The target is an ABM domain-containing protein from Flavobacteriales. Its binding site is formed mostly by helices and nearby loops, where hydrophobic side chains lie among charged ones.

Target sequence: MKYYLYAIASLTILISCLNNAKKSPEKDSFVENEVVAVVLMKSNNKTVEEISTFSQFYVDLVRKREPNTYAWSHFQKGDNIVLIERYKDEEAHLNHIKNISPGGISEKEFGQFLEHFEILEIDIYGTVSDKFKSVIDGFNLPTSYNSTIAKYSRD

The starting design is a 75-residue helical minibinder: MKKKDKYKKFLEKLARFLKRYGGGGKAAFVFEYIKQKLKKDDDLFELLQSLMPDMSPKVRLMFRMAMSLHRLDRQ

Modelled complex:
Amino acid sequence: MKYYLYAIASLTILISCLNNAKKSPEKDSFVENEVVAVVLMKSNNKTVEEISTFSQFYVDLVRKREPNTYAWSHFQKGDNIVLIERYKDEEAHLNHIKNISPGGISEKEFGQFLEHFEILEIDIYGTVSDKFKSVIDGFNLPTSYNSTIAKYSRD
Amino acid sequence: MKKKDKYKKFLEKLARFLKRYGGGGKAAFVFEYIKQKLKKDDDLFELLQSLMPDMSPKVRLMFRMAMSLHRLDRQ
Repeated sequence: MKYYLYAIASLTILISCLNNAKKSPEKDSFVENEVVAVVLMKSNNKTVEEISTFSQFYVDLVRKREPNTYAWSHFQKGDNIVLIERYKDEEAHLNHIKNISPGGISEKEFGQFLEHFEILEIDIYGTVSDKFKSVIDGFNLPTSYNSTIAKYSRD
Repeated sequence: MKKKDKYKKFLEKLARFLKRYGGGGKAAFVFEYIKQKLKKDDDLFELLQSLMPDMSPKVRLMFRMAMSLHRLDRQ
């Protein structure tokens, strides 16, 4: 008779452990409509140190200001610099463009960006609308649009 | 006659104003100022297109971005 009280208490503990394990978050935040931009650039007569210092500043700026811009990274590629941008979707990319454009919250810092880098081409990866393409095409830069065949990515 | 010749006195005032405000951080102000002086978007786009060859690559890109977003916002 006394031992069934320990069995009931033990079962209650086991149920609580199972419930807690079941409540542990399994969160895979897949980015179904991701847009990736690969931007080929060169230095505008800046030293390696000037490029490194400004690049860290700009990466931190985007991270702080754009919660739906999921990655921003500058890479040395021979004599050039490659920028890789990851966006939640095309609207996140358009929001970045609005931020860096005249009147946007990052217009000044984009002006500094263009003092450090010359943009040579922009290659877009993902499924994007004709409206999105018309905005990017208006920049009059060498551009490609490359549709997704298959992917996965996490935020 | 080019559109910039038509607006010569306006452009001279604009150039003095840009000198006061400095570099590329003023592109928004310039775009809105031109837009307010030109009552039709066709005149705005035509004037900016005629000025593009005289712009630096940096300034040209910033105005192209402003024009593209303005077209999008009209839709």

All structures and effects here are computed rather than measured, with each effect coming from a comparison of predicted interfaces. Residue numbers up to 75 refer to the binder, and higher ones to the target.

At the start, the binder's fourth helix makes most of the contacts, reaching from the target's L114 and E115 past F139 to V135 and K131. A27 and A28, in the second helix, rest against the target's P102. Each candidate is made from the working design, the best so far, and compared with it.

What happens with K13T and H70Y? Neither K13, in the first helix, nor H70, in the fourth, has a steady target contact. The pair is predicted to boost binding and becomes the working design. T13 and F17 now meet P102, R20 forms a salt bridge with E107, and M62 reaches L114, while A27 and A28 leave P102 and L61 leaves F110. Y70 makes no steady contact. The gain may come from engaging the first helix, though neither edit is tested alone.

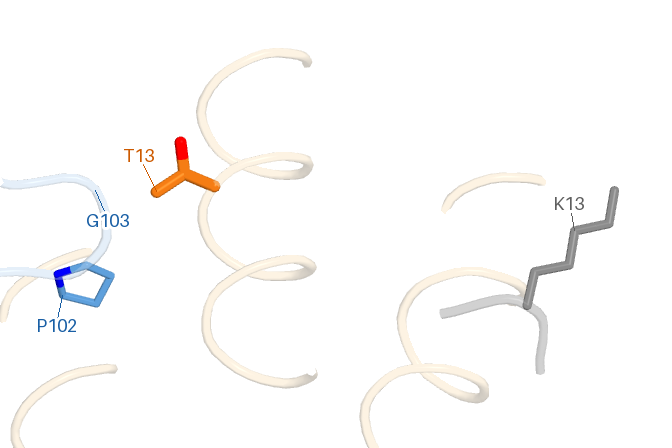
K13T near target P102 and G103, with the old binder laid onto the new pose, the old side chain gray, the new one orange and target residues blue. Dashes in these pictures mark polar contacts in a single prediction; a bond that most other predictions lack is treated as absent in the text.

How do M65F and L69V fare? In the fourth helix, M65 nestles among I100, S101, F110 and F139, and L69 lies against I97 and K98. This candidate ranks far worse, and its placement on the target is uncertain. A rigid ring may not fit where flexible methionine does, and valine may be too short.

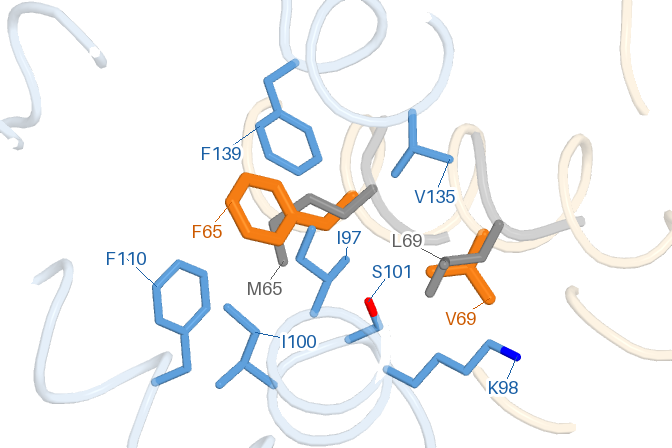
M65F and L69V with target I97, K98, I100, S101, F110 and F139.

What about L61I with A66G, also in the fourth helix? L61 touches L114 and F139, and A66 touches P102. The predicted effect is strongly negative. I61 keeps only L114, G66 just grazes S101 and P102, and M62 and M65 lose P102 and S101, respectively. Branching nearer the backbone and removing a methyl group could both loosen the fit.

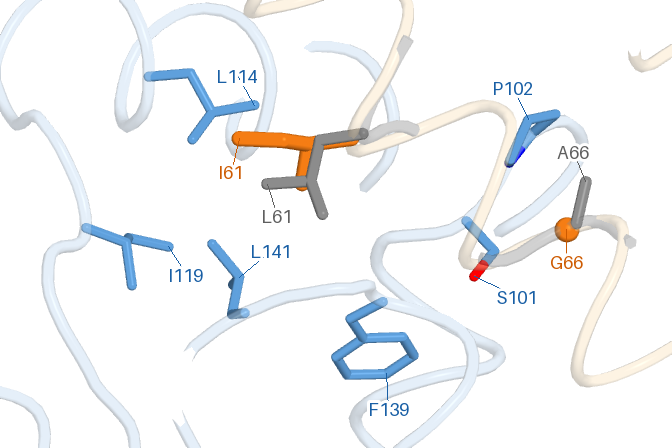
L61I and A66G with target S101, P102, L114 and F139.

What do L61F and L69F do? They replace the leucine against L114 and F139 and the one against I97 and K98. Predicted binding is greatly diminished. No reliable binding arrangement emerges, perhaps because at least one site cannot accommodate a ring.

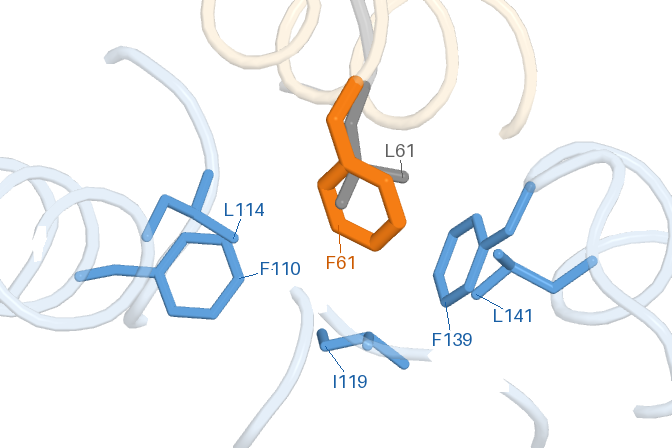
L61F with target F110, L114, I119, F139 and L141.

How does the first helix take E12D and F17V? E12 has no steady target contact, while F17 leans on P102. The candidate ranks better, and both edits join the working design. D12 stays off the target and V17 keeps P102. R16 gains a salt bridge to E107 and Y21 a hydrogen bond to it, although M62 loses F110 and L114. The smaller valine may let the helix settle nearer E107, but the edits' shares cannot be separated.

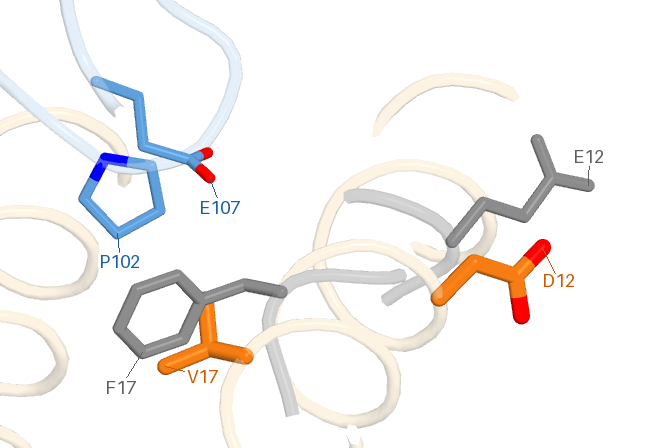
F17V and E12D with target P102 and E107.

What follows from K4W and L72A? K4, early in the first helix, makes no steady target contact, and L72, late in the fourth, covers K131 and V135. The result ranks much worse. W4 finds no partner, and A72 hardly reaches leucine's former neighbors, so lost hydrophobic contact is a likely contributor.

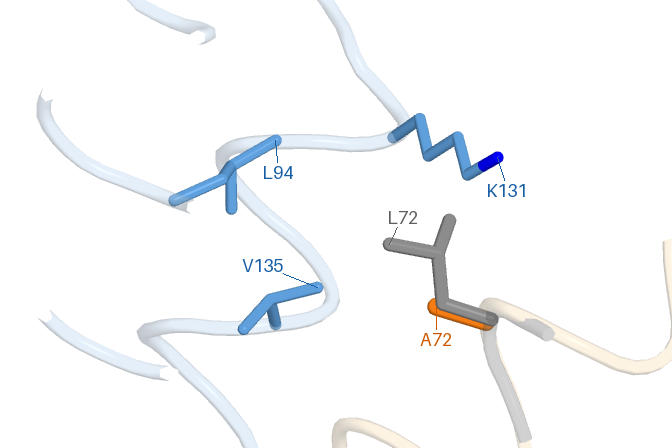
L72A with target L94, K131 and V135.

And L38A together with A66G? L38 is a loop residue without steady target contact, while A66 sits against P102. These edits are predicted to diminish binding sharply. A38 stays off the target, G66 only brushes P102, and Y21 loses its hydrogen bond to E107. Both candidates with G66 suffer, plausibly because glycine offers less surface and favors helices less than alanine.

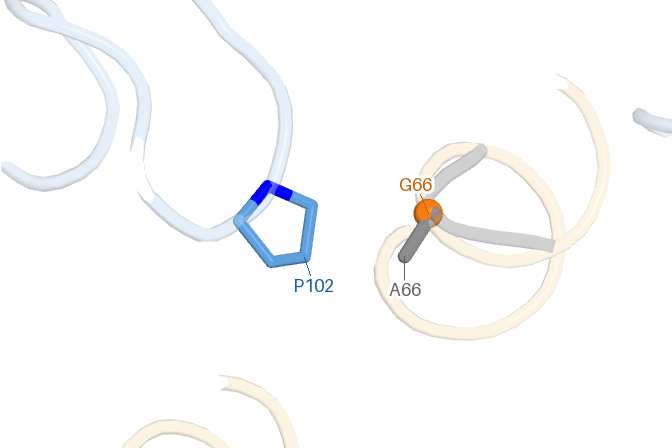
A66G with target P102.

Where do T13D and R16I lead? In the first helix, T13 touches P102 and R16 pairs with E107. The predicted effect is large and negative, leaving the binder's position in doubt. Isoleucine cannot form a salt bridge, and aspartate adds negative charge near an acidic target residue, so either could be responsible.

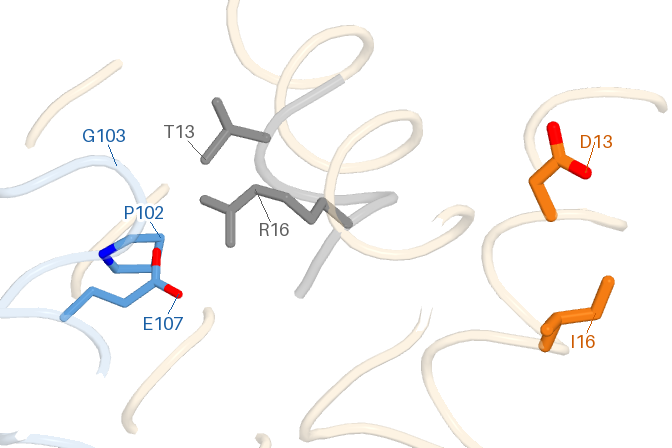
R16I and T13D near target P102, G103 and E107, with the variant laid onto the earlier design's pose.

What comes of Y21I and L51F? Y21 donates a hydrogen bond to E107, whereas L51, in the third helix, has no steady target contact. This pair ranks far worse. Neither new side chain engages the target, and V17 loses P102, though M62 regains F110. Without the tyrosine hydroxyl, the first helix may be less well anchored.

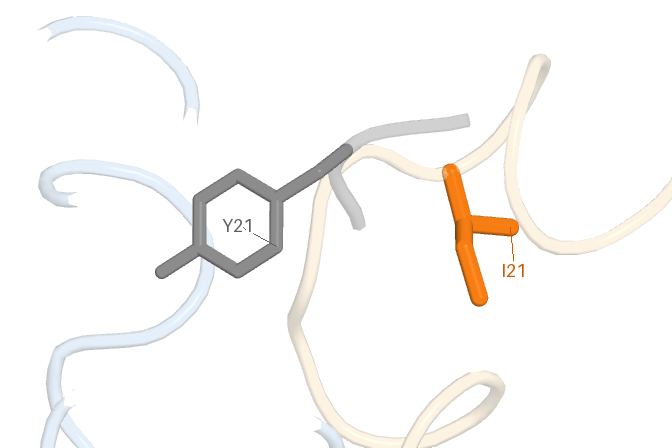
Y21I, with the old binder laid onto the new pose and no target residue close enough to draw.

How does V30S combine with L72A? V30, in the second helix, has no steady target contact, and L72 rests on K131 and V135. The combination is predicted to diminish binding. S30 makes no steady contact, and A72 again falls short. A second loss with L72A suggests that leucine's reach matters, although the contacts do not explain why this drop is smaller.

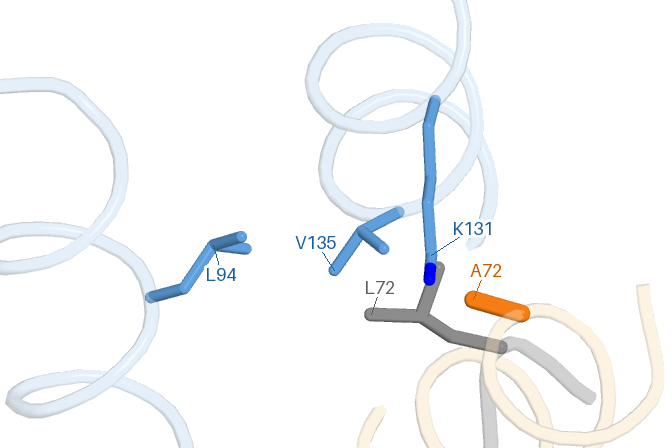
L72A with target L94, K131 and V135.

What is the effect of M62I and L69K? In the fourth helix, M62 touches P102, and L69 touches I97 and K98. Predicted binding is much diminished, and the complex cannot be modelled with confidence. Lysine would put a positive charge beside hydrophobic I97 and like-charged K98, while the branched isoleucine may add its own cost.

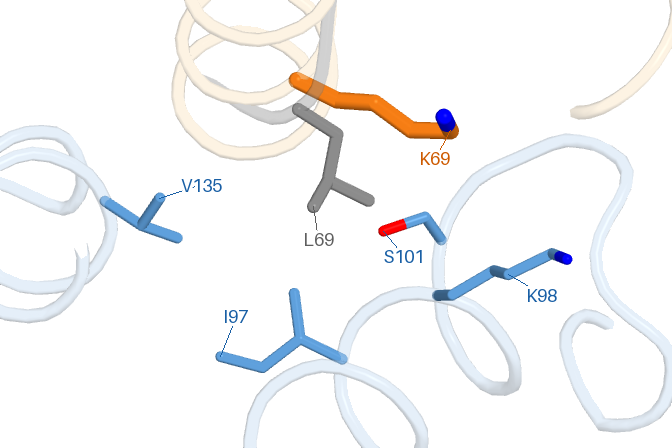
L69K with target I97, K98, S101 and V135.

How do Y21H and L61Y compare? Y21 hydrogen-bonds to E107, and in this working design L61 contacts F110 as well as L114 and F139. The candidate ranks far worse, with no dependable placement. Histidine may be too short to reach E107, and tyrosine brings bulk and a polar group to a hydrophobic patch.

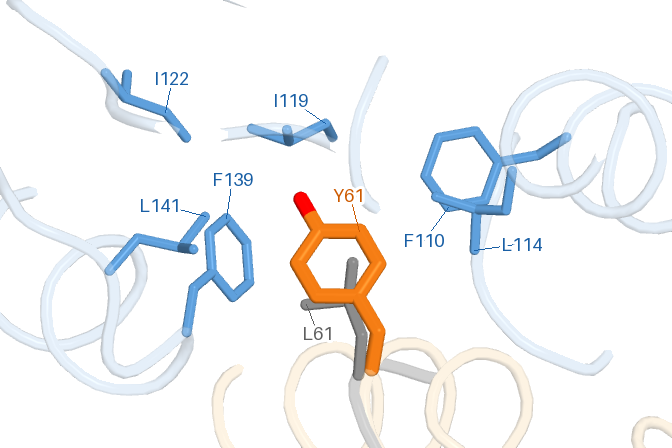
L61Y with target F110, L114, I119, F139 and L141.

What happens with R20G and R64T? R20 forms a salt bridge with E107, and R64, in the fourth helix, lies along F139 and N140. The predicted effect is negative. G20 has no steady contact, and T64 merely skims G138, F139 and N140. The loss probably reflects the missing charge pair, the shorter reach at 64, or both.

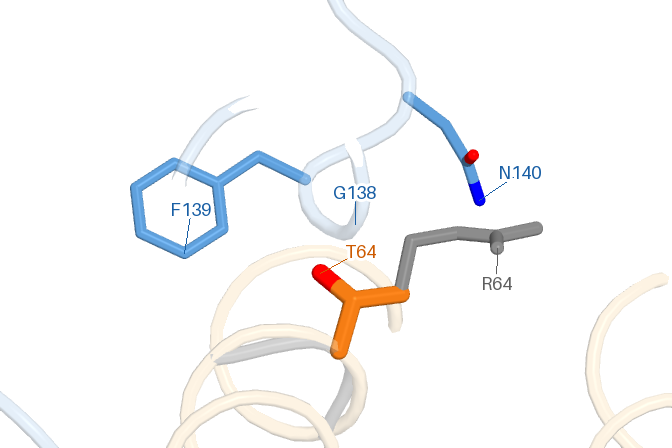
R64T with target G138, F139 and N140.

What about pairing Y21I with L61F? Y21 bonds to E107, and L61 sits among F110, L114 and F139. The pair ranks much worse and has no clear position on the target. Each edit has already appeared in a poorer candidate, consistent with a preference for the hydroxyl at 21 and leucine's shape at 61.

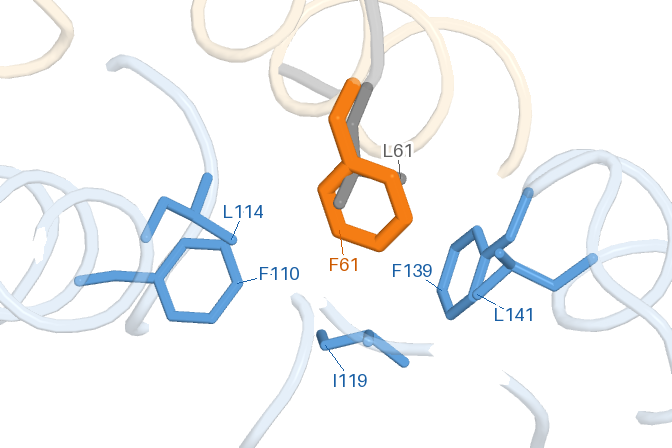
L61F with target F110, L114, I119, F139 and L141.

How do R20M and R64D perform? They replace the arginine paired with E107 and the one beside F139 and N140. The edits are predicted to diminish binding greatly. M20 scarcely contacts E107, and M65 loses I100. D64 keeps F139 and hydrogen-bonds to N140, but that new bond apparently cannot offset the losses, which include the salt bridge.

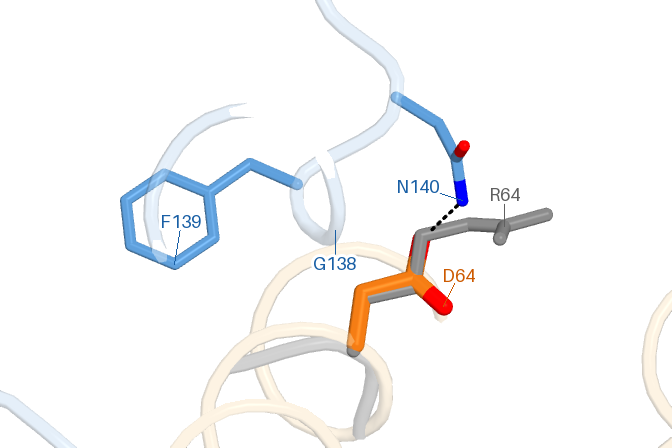
R64D with target G138, F139 and N140.

What do R64I and L69V bring? R64 runs along F139 and N140, while L69 meets I97 and K98. Their predicted effect is strongly negative, and the binding arrangement is unresolved. Both replacements are shorter and branch next to the backbone, which may cost reach and helix stability.

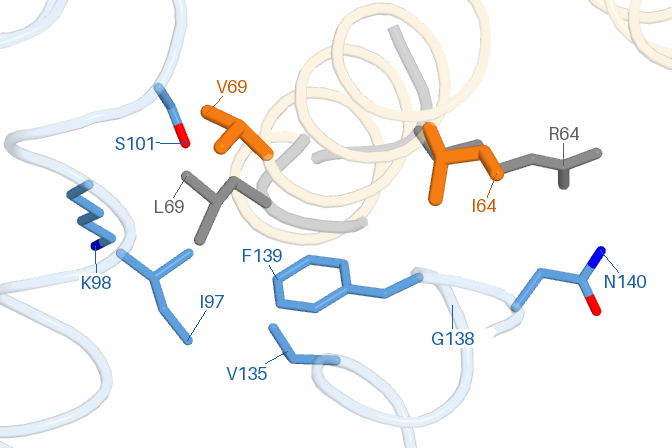
R64I and L69V with target I97, K98, F139 and N140.

And the neighboring edits R64L and M65V? R64 contacts F139 and N140, and M65 contacts I100, S101, F110 and F139. This candidate ranks far worse, with an uncertain fit to the target. Valine may leave methionine's space underfilled, and leucine lacks arginine's length and polar tip.

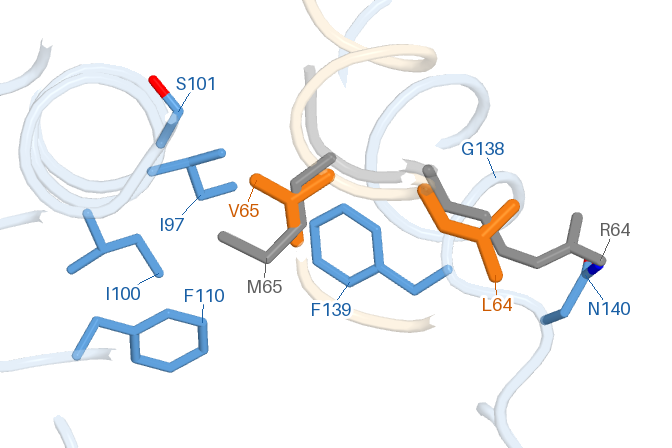
M65V and R64L with target I100, S101, F110, F139 and N140.

The best design overall carries E12D, K13T, F17V and H70Y. It ranks far better than the start, and its interface is predicted with confidence.

Final sequence: MKKKDKYKKFLDTLARVLKRYGGGGKAAFVFEYIKQKLKKDDDLFELLQSLMPDMSPKVRLMFRMAMSLYRLDRQ

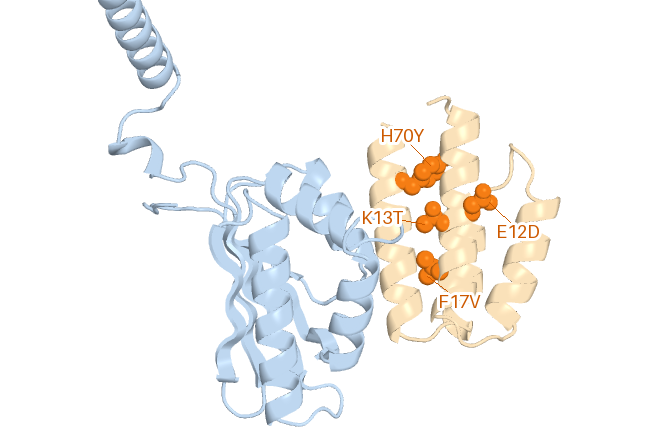
The final complex, with the target pale blue, the binder pale orange and side chains that differ from the start as orange spheres.

For this target, the predictions favor a closely fitted fourth helix. It has leucine at 61 against F110, L114 and F139, flexible methionine at 65 between I100 and F139, and leucines at 69 and 72 against I97 and V135, respectively. A long arginine at 64 lies along F139 and N140. K58 pairs with E115 and S68 hydrogen-bonds to the V135 backbone, though neither is varied here.

The predictions also favor surrounding the target's P102 with compact T13, V17 and A66, along with M62, and meeting its E107 with positive charges at 16 and 20 and a tyrosine hydroxyl at 21. They argue against rings at 61, 65 and 69, shorter or beta-branched replacements along the fourth helix's contact face, glycine at 66, lysine at 69 and removing E107's partners. Because every candidate carries two edits, these preferences for individual positions remain inferences.